The target is an SH3 domain-containing protein from Betaproteobacteria.

Target sequence: MKSRVFNFCHWLVPVATALSVTSGAAHADFRQTSADATIAFEGPSAKATRQYLYSRGTPVEVVVQIEGWLKVRDAMGALSWVEKKALTDRTNVQIKSPTADALATPDAASAIVFRAESGVLLTLVTPQPPNAGAWAQVRHRDGQVGFVRMDALFGL

Starting minibinder: MKLPPSPGPVKWNDEGDFKFVVKDSFIIGIKIDKGHVFVIKDEDGLRISVLNDDNLTVIPVKLDELDEEIKKKVIEAVEEAEKEMEQ

All the structures and binding effects described here are computed, and none has been measured.

What happens with P7S and F38I together, where the binder's P7 has no lasting contact and its F38 rests on target A37 and L53? The candidate is less likely to bind, by the model. S7 hydrogen bonds to target S55 and G119, but I38 keeps only L53, and binder S49 lets go of target D36. Losing the ring may outweigh the new bonds, though the two swaps cannot be separated.

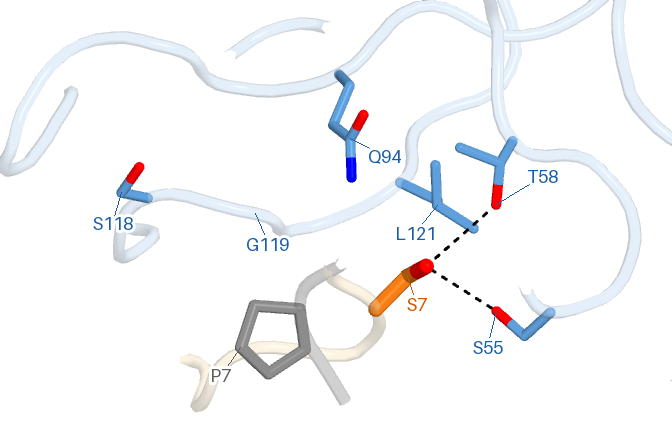
P7S near target S55, G119 and L121, with the old side chain gray, the new one orange and target residues blue. Only one of the repeated predictions is pictured each time, with dashes for its possible hydrogen bonds; the text counts only contacts that most of the models share.

Can leucine alone, in F38L, take over that strand position against target A37 and L53? The swap is predicted to be very harmful. The model finds no reliable placement for the binder, which suggests that this patch needs phenylalanine's flat shape as well as its hydrophobicity.

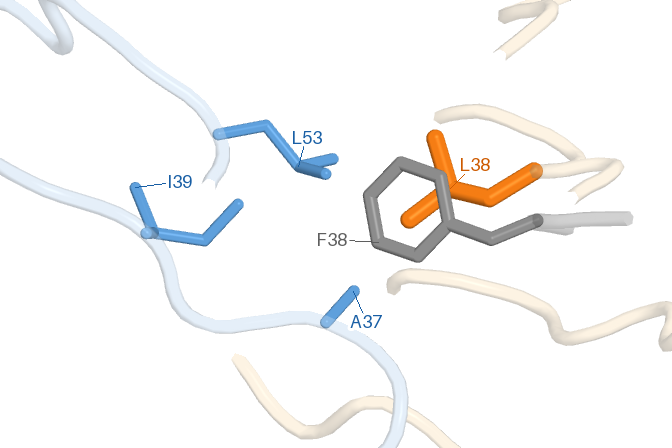
F38L beside target A37, I39 and L53.

How does D53Q fare, replacing a binder loop aspartate that forms a salt bridge with target R50? The model makes binding less likely. The neutral glutamine only grazes R50, so the lost charge pairing is a plausible cause.

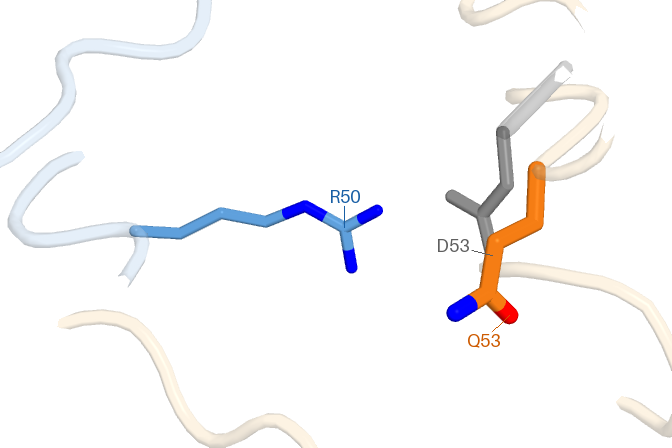
D53Q beside target R50.

What does P9L do to the binder loop whose proline lies against target Y52 and Y54? It is predicted to be harmful. Leucine makes no stable contact, perhaps because it lacks the compact, rigid ring that lets proline nestle against tyrosines.

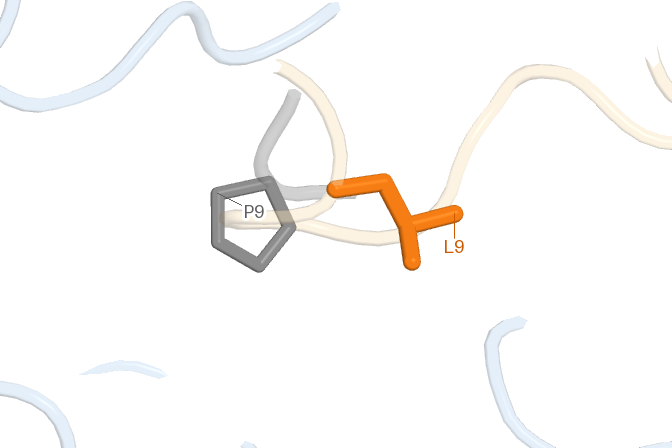
P9L, with the old binder overlaid on the new pose and no target residue near enough to draw.

What about D44S, at a loop aspartate that makes salt bridges to target R56 and R141? By the model, this candidate is less likely to bind. Serine hydrogen bonds to R141, but both salt bridges are gone. A neutral hydroxyl is probably a poor substitute for an acid between two arginines.

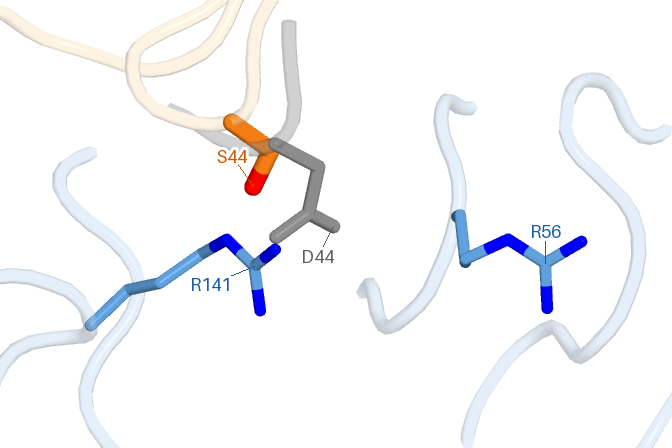
D44S with target R56 and R141.

How do E43I and V58M work together, given that binder E43 hydrogen bonds to target H140 and touches R141, while binder V58 sits on target A35 and A37? The pair is predicted to do harm. I43 touches target R141 and D142 without the bond to H140, and M58 reaches only A37. Binder F38 also loses A37, so either the missing hydrogen bond or disturbed packing could be responsible.

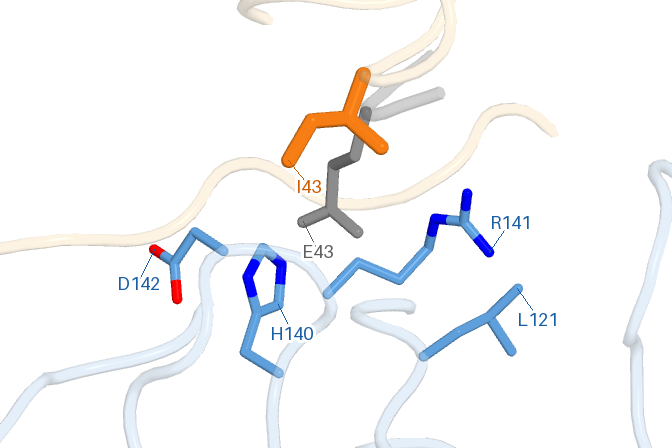
E43I among target H140, R141 and D142.

Does D24G matter, at a binder loop position with no regular target contact? It is predicted to be helpful, and this candidate becomes the running best. Glycine has no lasting contact either, and binder P9 loses target Y52, so the contacts do not explain the gain. Glycine's backbone freedom may suit the loop.

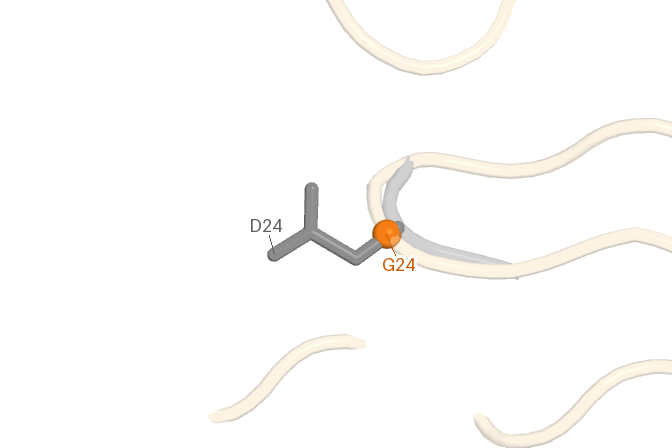
D24G, with no target residue within drawing range.

With D24G carried forward, what comes of S49E, at a strand serine hydrogen bonded to target D36? Binding becomes far less likely, by the model, which cannot settle on a bound arrangement. Glutamate would put extra bulk and a negative charge beside the acidic D36, a likely source of crowding and repulsion.

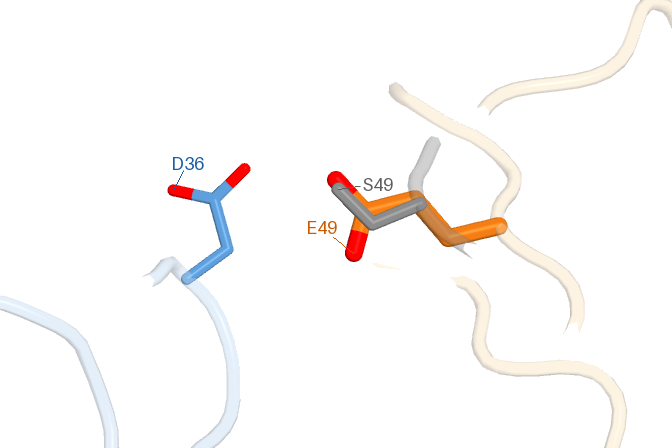
S49E next to target D36.

What follows from W12F, where the binder's loop tryptophan touches target I39, R50, Q51 and L53 and shares a backbone hydrogen bond with Q51? The candidate is more likely to bind, by the model, and W12F joins the running best. F12 keeps that bond and trades target L53 for Y52, while binder D14 gains a salt bridge to target R50 and binder L51 also meets that arginine. The smaller ring may let these neighbours settle closer.

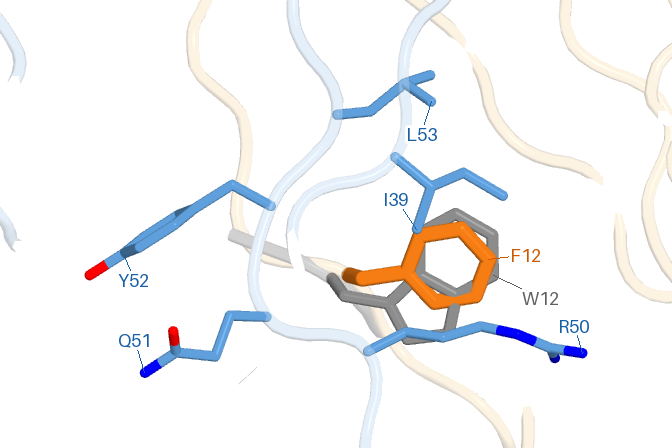
W12F amid target I39, R50, Q51, Y52 and L53.

How does F38W suit the binder phenylalanine's site, now made up of target A37, I39 and L53? The prediction is a large loss, with no dependable bound structure. Tryptophan may be too bulky here. Since leucine also fares badly, the site seems to select for a particular shape.

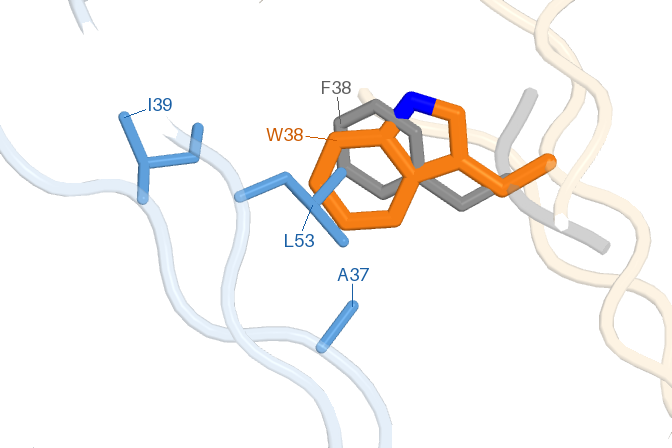
F38W beside target A37, I39 and L53.

What do P4N and H36Y bring, when the binder's loop P4 only brushes target E117 and V120 and its strand H36 has no stable contact? Together they are predicted to be helpful, and both enter the running best. N4 just grazes V120, and Y36 still has no steady partner. Elsewhere, binder I40 and S49 regain contacts with target D36, as binder R47 does with target R56, while some contacts with target E117 disappear. The benefit looks indirect and cannot be assigned to either swap.

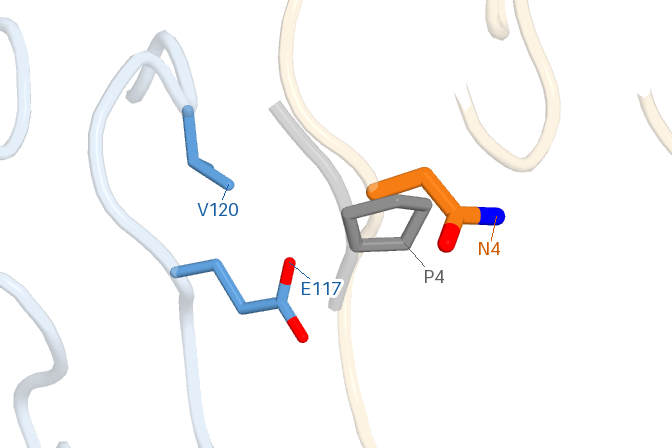
P4N near target E117 and V120.

What about S6N with D14E, where binder S6 hydrogen bonds to target S55 and G119 and touches L121, and binder D14 forms a salt bridge with target R50? The pair is predicted to be harmless but no better, so the running best stands. Both new residues preserve those contacts, with N6 adding a hydrogen bond to target T58 and E14 one to the backbone of R50. Losses elsewhere, including binder F12's hold on target I39 and L53, may offset these additions.

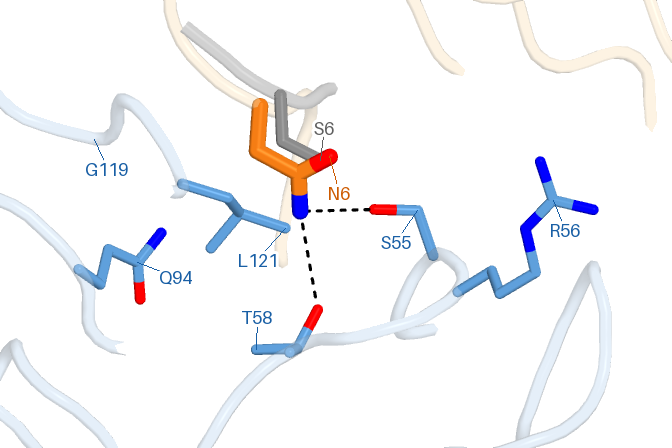
S6N with target S55, T58, G119 and L121.

How does a candidate with I27W and D53Q do, altering a strand isoleucine on target L53 and the aspartate paired with target R50? It is less likely to bind, by the model. W27 spreads across target A37, L53, Y54 and S55, but Q53 touches R50 without a salt bridge, and binder S6 loses target G119 and L121. D53Q is unfavourable alone in the starting design, so it may account for the drop, and tryptophan's own effect stays unknown.

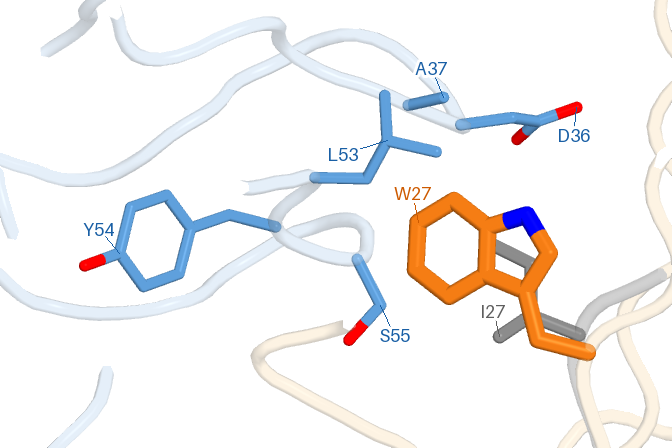
I27W near target A37, L53, Y54 and S55.

What if F12W restores tryptophan, now that binder F12 touches target I39, R50, Y52 and L53? The model sees about the same chance of binding, and F12 stays. W12 keeps the backbone bond to target Q51 and all that packing except Y52. Phenylalanine's earlier advantage therefore seems to depend on the surrounding sequence.

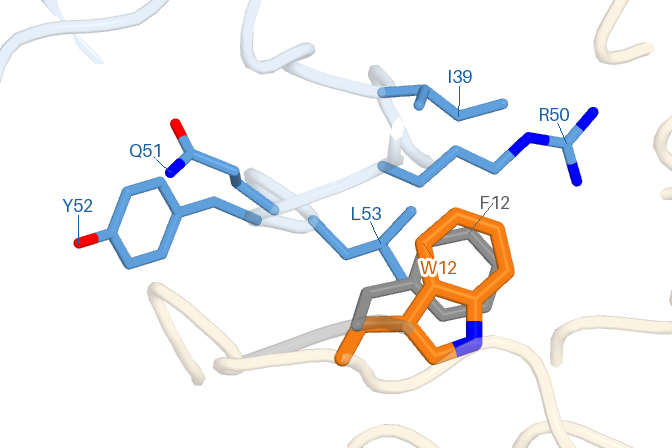
F12W amid target I39, R50, Q51, Y52 and L53.

What does D14E do by itself, lengthening the binder loop acid that pairs with target R50? Alone, it is predicted to be harmful. E14 touches R50 and hydrogen bonds to its backbone but loses the salt bridge. Glutamate does make that bridge alongside S6N, so the longer side chain may simply place its charge less reliably.

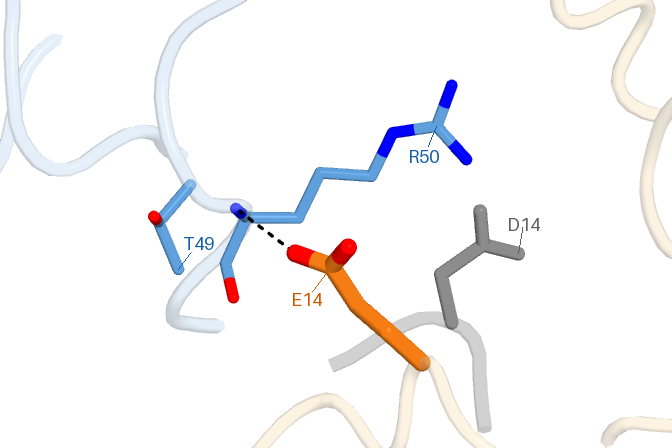
D14E beside target T49 and R50.

How does R47E play out, at a strand arginine that forms a salt bridge with target D36 but also lies against the like-charged target R56? The candidate is far less likely to bind, by the model. E47 puts a negative charge near D36, and binder D44 loses its bridge to R56. Turning attraction to D36 into repulsion probably costs much more than any relief near R56 returns.

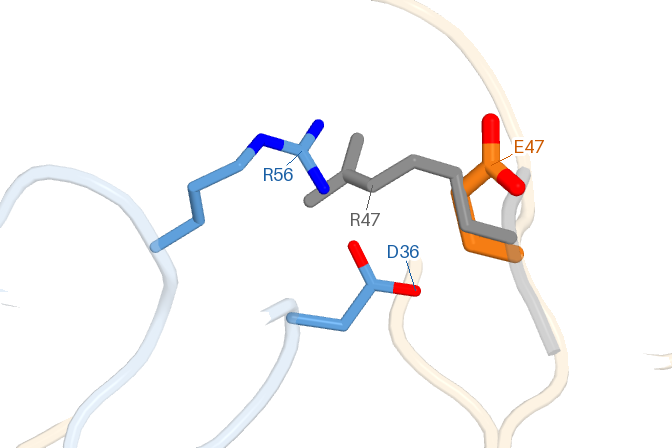
R47E with target D36 and R56.

Which design comes out on top? It is the one carrying P4N, W12F, D24G and H36Y. By the model, it is far more likely to bind than the starting design, and its interface is predicted with confidence.

Best design: MKLNPSPGPVKFNDEGDFKFVVKGSFIIGIKIDKGYVFVIKDEDGLRISVLNDDNLTVIPVKLDELDEEIKKKVIEAVEEAEKEMEQ

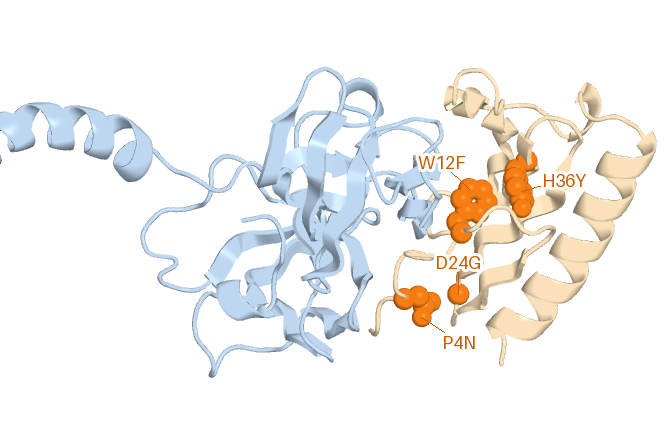
The whole final complex, with the target pale blue, the binder pale orange and the side chains that differ from the start as orange spheres.

What does this target want from a binder? The predictions favor a closely fitted hydrophobic centre over target A37, I39 and L53. On the binder, that means phenylalanine at 38 and phenylalanine or tryptophan at 12, supported by F18, I27 and L51. Proline at binder position 9 suits target Y52 and Y54, while the backbones of binder residues 10 and 12 bond to target L53 and Q51.

Around that centre, they favor complementary polar groups: binder aspartates at 14 and 53 for target R50, an aspartate at 44 for target R56 and R141, and arginine at 47 with a small serine at 49 for target D36. They argue against neutralising binder D44 or D53, and most strongly against leucine or tryptophan at 38 or glutamate at 47 or 49.